The binder covered a largely helical surface of a bacterial HD phosphohydrolase-like protein. There, a helix near the target's N terminus and a segment near its C terminus formed a patch of small and hydrophobic residues bordered by charged ones. All structures and binding outcomes described here came from computational prediction, and none was measured.

Target sequence: MTPGDVLARAGRLFAERGGAEYHGEAVTQLEHALQCAALAERDGRPAAWVVAALLHDVGHLLHGHGEAHLADGIDDDHEELGARFLARAFGPAVTEPIRMHVPAKRYLCAARAGYREGLSPASVRSLELQGGPMTAAEAAAFEAHPHFAAAVQLREYDDRAKVVGLATPPFDHFLTYLERCLRADRSA

Starting minibinder, 65 residues: MSREVKEIFERAYREARRRGASESSARELYDELVEQYRKNPKMTPEELRGLAKFLLRVRVRLRDR

Co-folded model of the target and the binder:
Amino acid sequence: MTPGDVLARAGRLFAERGGAEYHGEAVTQLEHALQCAALAERDGRPAAWVVAALLHDVGHLLHGHGEAHLADGIDDDHEELGARFLARAFGPAVTEPIRMHVPAKRYLCAARAGYREGLSPASVRSLELQGGPMTAAEAAAFEAHPHFAAAVQLREYDDRAKVVGLATPPFDHFLTYLERCLRADRSA
Amino acid sequence: MSREVKEIFERAYREARRRGASESSARELYDELVEQYRKNPKMTPEELRGLAKFLLRVRVRLRDR
Repeated sequence: MTPGDVLARAGRLFAERGGAEYHGEAVTQLEHALQCAALAERDGRPAAWVVAALLHDVGHLLHGHGEAHLADGIDDDHEELGARFLARAFGPAVTEPIRMHVPAKRYLCAARAGYREGLSPASVRSLELQGGPMTAAEAAAFEAHPHFAAAVQLREYDDRAKVVGLATPPFDHFLTYLERCLRADRSA
Repeated sequence: MSREVKEIFERAYREARRRGASESSARELYDELVEQYRKNPKMTPEELRGLAKFLLRVRVRLRDR
């Protein structure tokens, strides 16, 4: 698949499956994605951060199961699946924050007082399945990552992007950012 | 499929042709949009216009000739 093919597939996934429930919240997967991207855009973040925010949950749409697997207690590596799917289209500035946004929850539970207490029941359940708050050694390694700041910021947007009825730009509004971040189509 | 939905897909075809896409490439875009609507017939016309605009730019590659 070319970078453009991956991008077209991502757009079709959100159109086809983006109406699925987001983690038991009153917003859809598409609404959640748009709210994350809109927050990054509002804050004037780099294009890669806007794209990472927009696409961070694409792994849920790739499974074709929506959120049902969380109810079965099976850990969903949607962040890993999404990052791997997007790697043909986007570089590490996009894919690494996406891969890291789930561990970022474990990090913030360890590093930020009060963060764990604010988690939704679904987020607490997934935290437990993922091994709980990070240890000091794990947190230090996470902080050392080149994309640490982007991952933490994405996690904060992810936590906030649950507002019922919030107006956002539509998905195609973000094409400008997607095109700027898209890998060049190069022959091997 | 309603008249409004059909017109959305026909506009996407015409725009692809206007931007220099071959007849076969513009037909592929049209057929893709029809298939996406068949898979999710609850899509609103606004959602379909957004998808059409998105796929046109990505698949036809006309923005920077």

Initially, the binder's third helix laid Leu51, Phe54, Leu55 and Val58 on this patch, while its second helix met target Arg12 and Glu16. Each design was made from, and compared with, the best one so far, called the parent.

## Design 1

M43Y replaced a binder loop methionine that rested on target Ala15. As modeled, the edit appeared to impair binding, and it was dropped. The tyrosine could not be placed reliably, so the cause was unclear, although its larger ring may have fitted poorly in this setting.

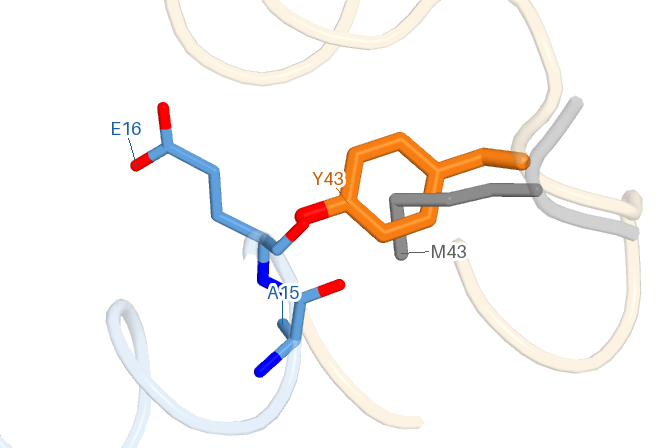
M43Y near target Ala15 and Glu16, with the old side chain gray, the new one orange and target residues blue. In every panel, a dashed line is a polar contact in that particular model; the discussion ignores those that don't recur across predictions.

## Design 2

K53F+V58S changed binder Lys53, which formed a salt bridge with target Asp172, and binder Val58, which touched target Gly4, Leu7 and Ala8. The prediction suggested looser binding than the parent's, and neither edit was kept. No dependable pose emerged. Losing the charge pair or putting a hydroxyl on a nonpolar surface could each have contributed.

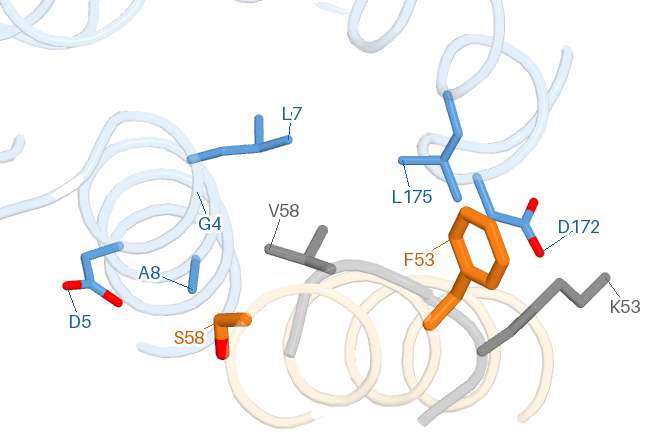
K53F+V58S with target Gly4, Leu7, Ala8 and Asp172.

## Design 3

E32F+L62Q replaced binder Glu32, the salt-bridge partner of target Arg12, and binder Leu62, which had no consistent target contact. Weaker binding was computed for the pair, so the parent stayed. The binder's placement was uncertain, and the loss could not be assigned to either edit.

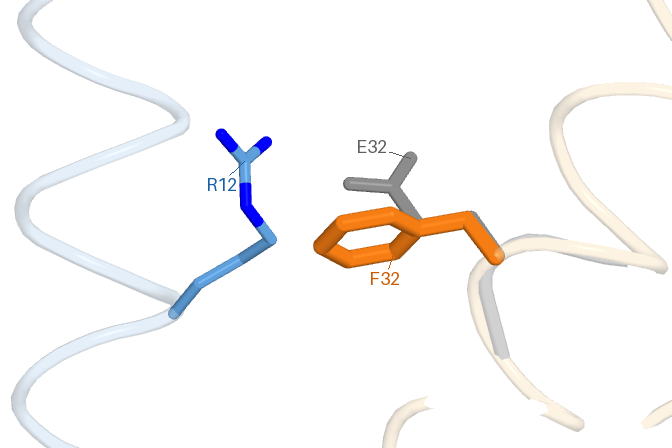
E32F beside target Arg12, overlaid on the parent's pose.

## Design 4

E46G removed a side chain from the binder's third helix that made no lasting contact with the target. Predicted binding was about the same, and the edit was not adopted. The glutamate may have contributed little, although the variant gave no reliable pose to support that reading.

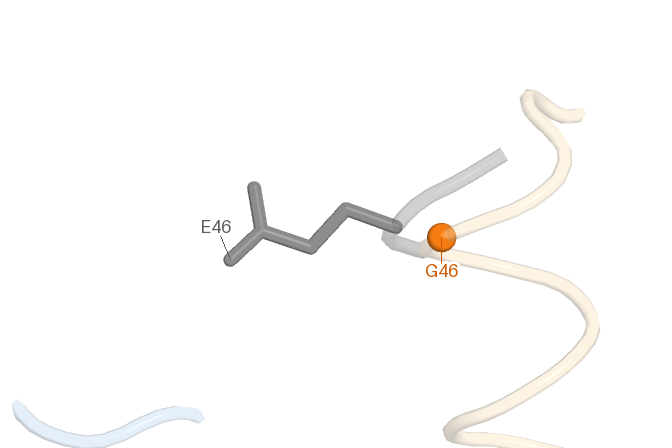
E46G, with no target residue close enough to be drawn.

## Design 5

E32A+R59V altered two binder residues near target Arg12: Glu32, which paired with it, and Arg59, which brought a like charge close. Given these edits, the variant was expected to fall short of the parent and was discarded. Its contacts were unresolved, but any relief from repulsion may have been too small to repay the lost salt bridge.

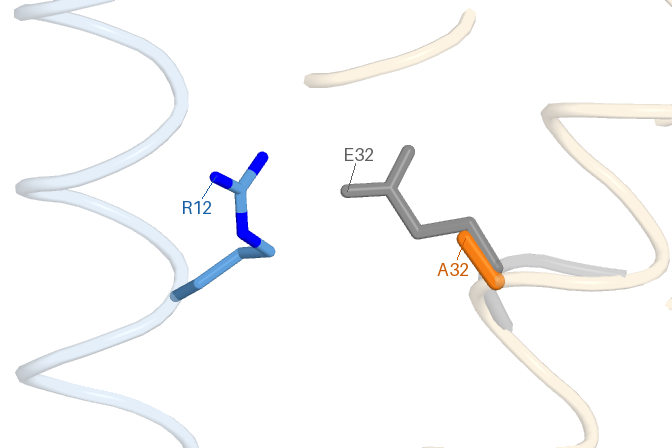
E32A beside target Arg12, overlaid on the parent's pose.

## Design 6

E32F+K53G replaced the binder residues that formed salt bridges with target Arg12 and Asp172, respectively. In the model, the pair appeared to enhance binding greatly, and this design became the parent.

Binder Phe32 lay against target Arg12, Ala15 and Glu16, while binder Gly53 only grazed target Asp172. The pose shifted: binder Gln36 moved from target Arg12 to Ala15 and Glu16, and binder Glu47 reached target Leu30. Binder Asn40 lost its hydrogen bond to the target's Ala15 backbone, and binder Arg57 its salt bridge with target Glu179.

The ring plausibly suited the alanine and the aliphatic stems of its charged neighbors, and glycine may have made room for the shift. Neither edit was isolated, however, and E32F had fared worse alongside L62Q, so the credit belonged to the combination.

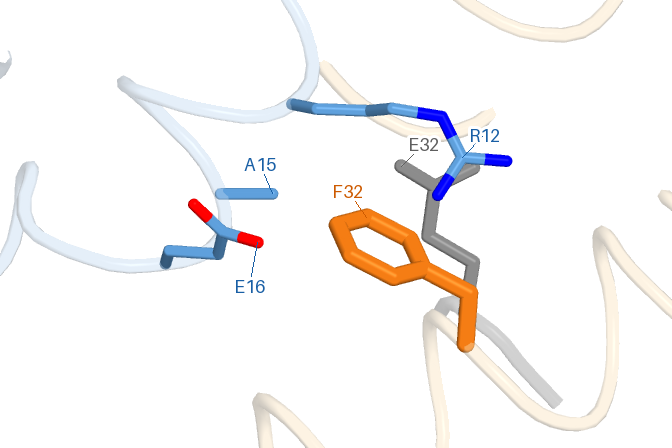
E32F with target Arg12, Ala15 and Glu16, the old binder overlaid on the new pose.

## Design 7

F32L+L55G shrank binder Phe32, which covered target Arg12, Ala15 and Glu16, and binder Leu55, which touched target Gly11 and Arg12. By prediction, the variant seemed likely to bind far less tightly than the parent, which was retained. No pose was well defined. Both edits removed nonpolar surface, and glycine may also have loosened the helix.

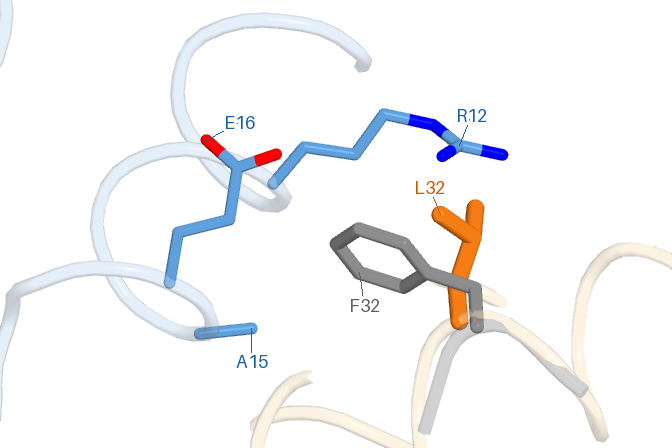
F32L with target Arg12, Ala15 and Glu16, in the parent's pose.

## Design 8

N40H replaced a binder loop asparagine that now hydrogen-bonded to the backbone of target Glu16. Computed binding was much weaker, and asparagine was kept. The new contacts were uncertain, but the bulkier imidazole may have been unable to reproduce the amide's bonding geometry.

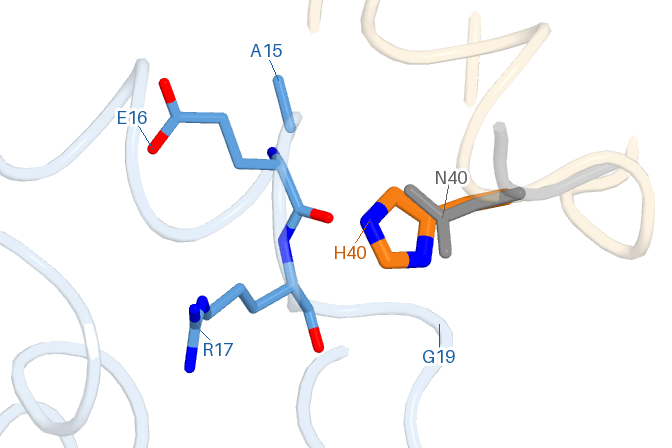
N40H near target Ala15, Glu16, Arg17 and Gly19, in the parent's pose.

## Design 9

F54R changed the binder ring seated among target Leu7, Gly11, Phe171, Asp172, Leu175 and Leu178. Predicted binding was sharply diminished, and the edit was rejected. Arginine found no clear placement, probably because burying a charge in this mostly hydrophobic site was costly, even with an aspartate nearby.

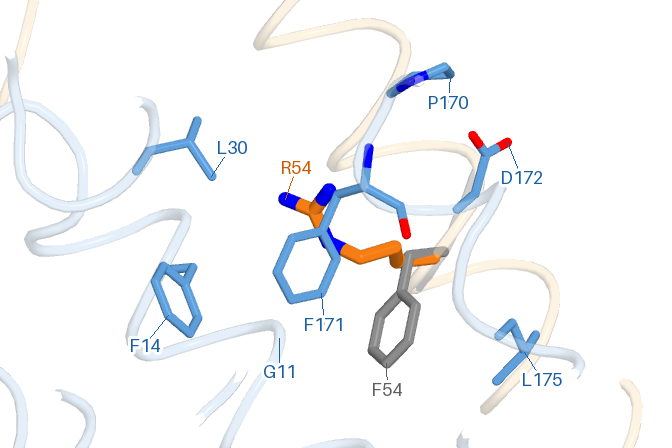
F54R with target Gly11, Phe171, Asp172 and Leu175, in the parent's pose.

## Design 10

V58D put aspartate where the binder's valine touched target Leu7 and Ala8. The variant was expected to fall far below the parent in binding, so valine remained. Although the pose was unresolved, a need for nonpolar contact here would also fit the earlier design containing V58S.

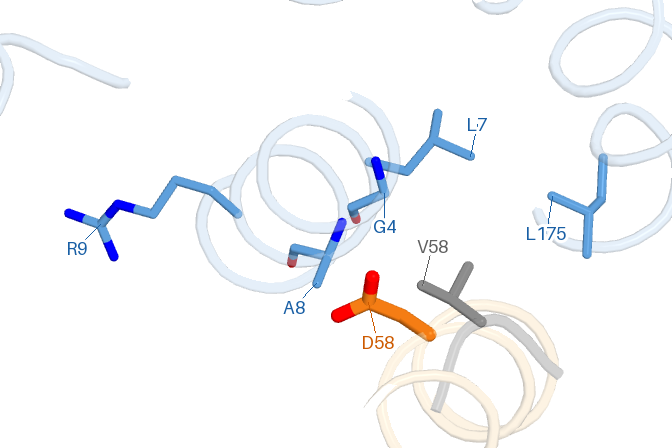
V58D near target Gly4, Leu7 and Ala8, in the parent's pose.

## Design 11

E28Q neutralized a glutamate in the binder's second helix that had no regular target contact. When modeled, it appeared to impair binding severely and was not carried forward. No trustworthy pose resulted, and the parent's contacts did not explain the loss.

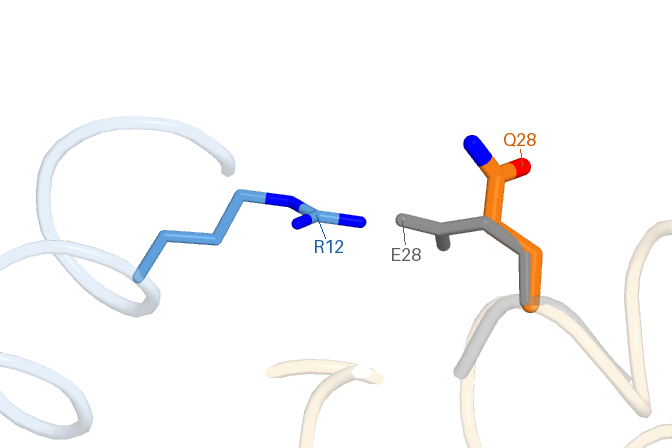
E28Q with target Arg12, overlaid on the parent's pose.

## Design 12

M43Y was made again, now on the parent carrying E32F+K53G, where binder Met43 only brushed target Phe14, Ala15, Gly19 and Leu30. On its own, the edit was predicted to make binding far tighter, and this design became the parent.

Binder Tyr43 made hydrogen bonds to the target backbone at Phe14, Ala15, Gly18 and Gly19, and lay against Gly18, Gly19 and Leu30. Binder Leu51 also gained contact with target Leu30, while binder Arg57 lost a hydrogen bond to the target's Asp172 backbone. Tyrosine apparently suited this helix end and glycine loop, where accessible backbone could meet both ring and hydroxyl. Since the same edit had hurt the starting design, its benefit probably depended on the shifted pose.

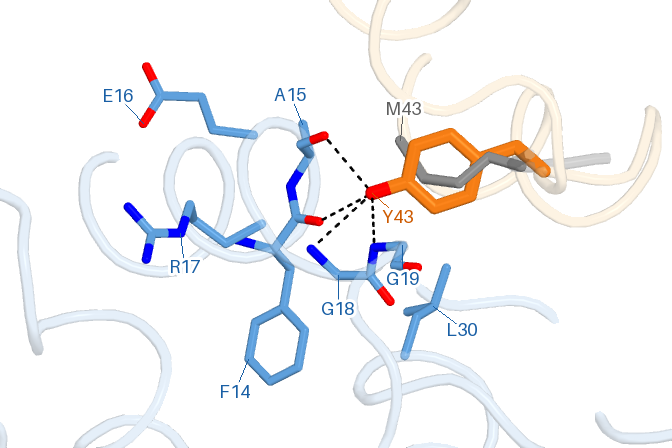
M43Y with target Phe14, Ala15, Gly18, Gly19 and Leu30.

## Design 13

L55N replaced the binder leucine lying against target Gly11 and Arg12. The calculation gave much weaker binding, and the parent was unchanged. No pose could be trusted, but a polar amide would probably cover the glycine and the arginine stem less well, and asparagine is also a poorer helix former.

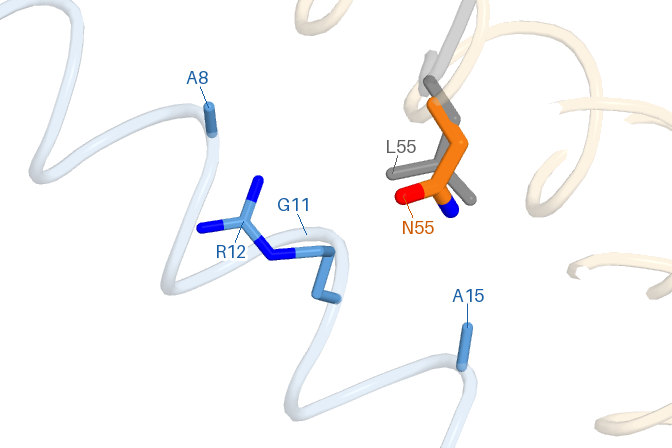
L55N near target Gly11 and Arg12, in the parent's pose.

## Design 14

L55N+R59A combined the same edit over target Gly11 and Arg12 with truncation of binder Arg59, which now lacked a stable target contact. Modeled binding was greatly diminished, and both edits were dropped. The pose was again undefined, and removing the positive charge apparently could not compensate for losing leucine.

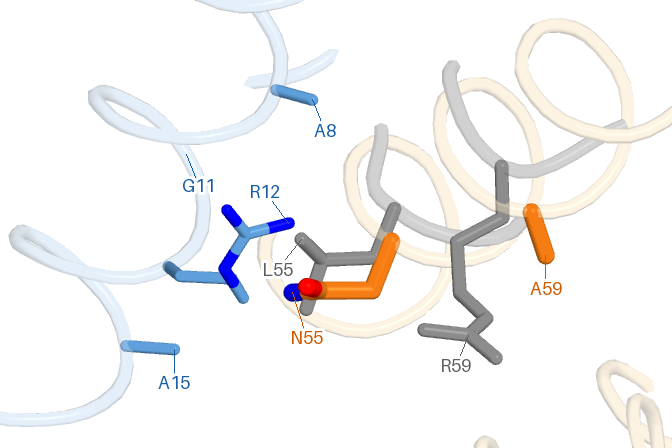
L55N+R59A near target Ala8, Gly11, Arg12 and Ala15, in the parent's pose.

## Design 15

E47D shortened a binder glutamate that touched target Leu30 near the like charge of target Glu31. The variant was expected roughly to equal the parent, which stayed in place. Binder Asp47 kept both the contact and the nearby like charge, which may explain the tie. Elsewhere, binder Lys42 reached target Thr28, while binder Asn40, Leu55 and Arg61 lost, respectively, a hydrogen bond to target Glu16 and packing against target Arg12 and Glu179.

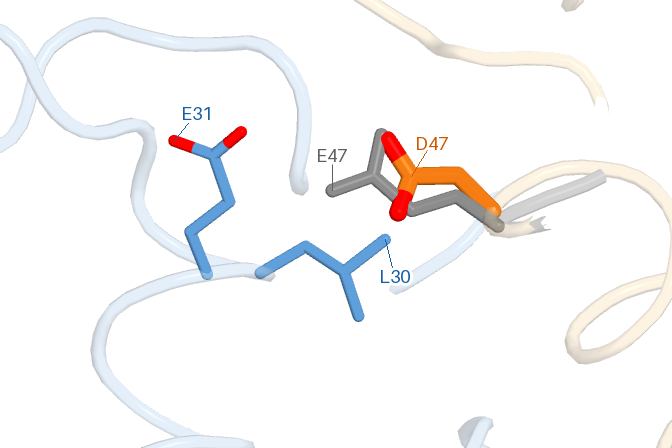
E47D beside target Leu30 and Glu31.

## Design 16

L55Y+L62Y enlarged two binder leucines, the first against target Gly11 and Arg12 and the second against target Gly4. The modeled pair appeared to weaken binding greatly and was set aside. Neither ring had a dependable position. Crowding at binder position 55 was plausible, but its effect could not be separated from that of L62Y.

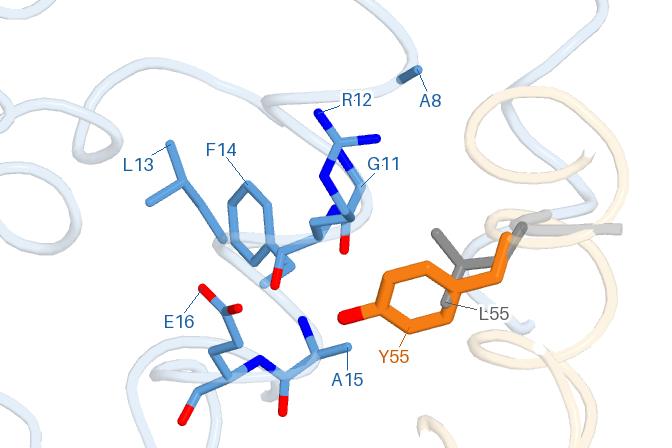
L55Y near target Ala8, Gly11, Arg12 and Ala15, in the parent's pose.

## Design 17

F54I put a branched aliphatic side chain in place of the binder ring among target Leu7, Gly11, Phe171, Asp172, Leu175 and Leu178. The prediction pointed to far looser binding than the parent's, and phenylalanine was retained. The new contacts were unresolved. Together with F54R, this suggested that the site needed the ring's size and shape as well as its hydrophobicity.

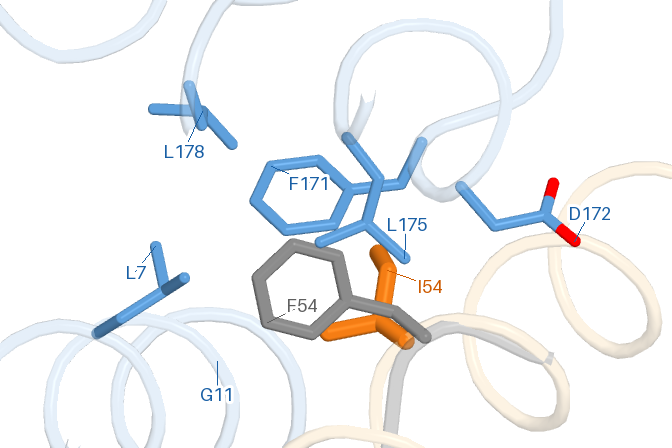
F54I with target Leu7, Phe171, Leu175 and Leu178, in the parent's pose.

## The resulting interface

The best design was Design 12, carrying E32F+M43Y+K53G. Its interface was modeled with confidence, and its predicted binding far exceeded that of the starting design.

Final sequence: MSREVKEIFERAYREARRRGASESSARELYDFLVEQYRKNPKYTPEELRGLAGFLLRVRVRLRDR

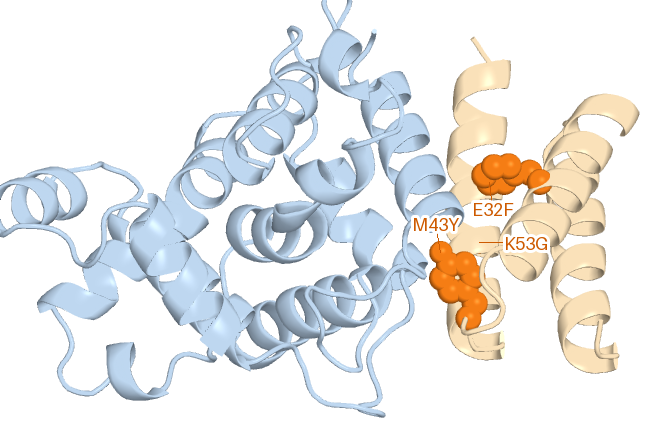
The final complex, with the target pale blue, the binder pale orange and side chains that differ from the start as orange spheres.

The predictions favored a nonpolar face on the binder's third helix: phenylalanine at 54 among target Leu7, Phe171 and Leu175, leucine at 55 over target Gly11 and Arg12, and valine at 58 against target Leu7 and Ala8. Binder Leu51 extended this face and binder Arg61 paired with target Glu179, although neither was varied. At the edges, the favored combination was binder Phe32, across target Arg12, Ala15 and Glu16, with binder Gly53. In that setting, the predictions preferred loop side chains able to hydrogen-bond to the target backbone, namely binder Asn40 and Tyr43.

They disfavored polar or charged replacements at binder positions 54, 55 and 58, isoleucine at 54, histidine at 40, and paired tyrosines at 55 and 62. They also favored keeping binder Glu28 over glutamine, for reasons the contacts did not reveal.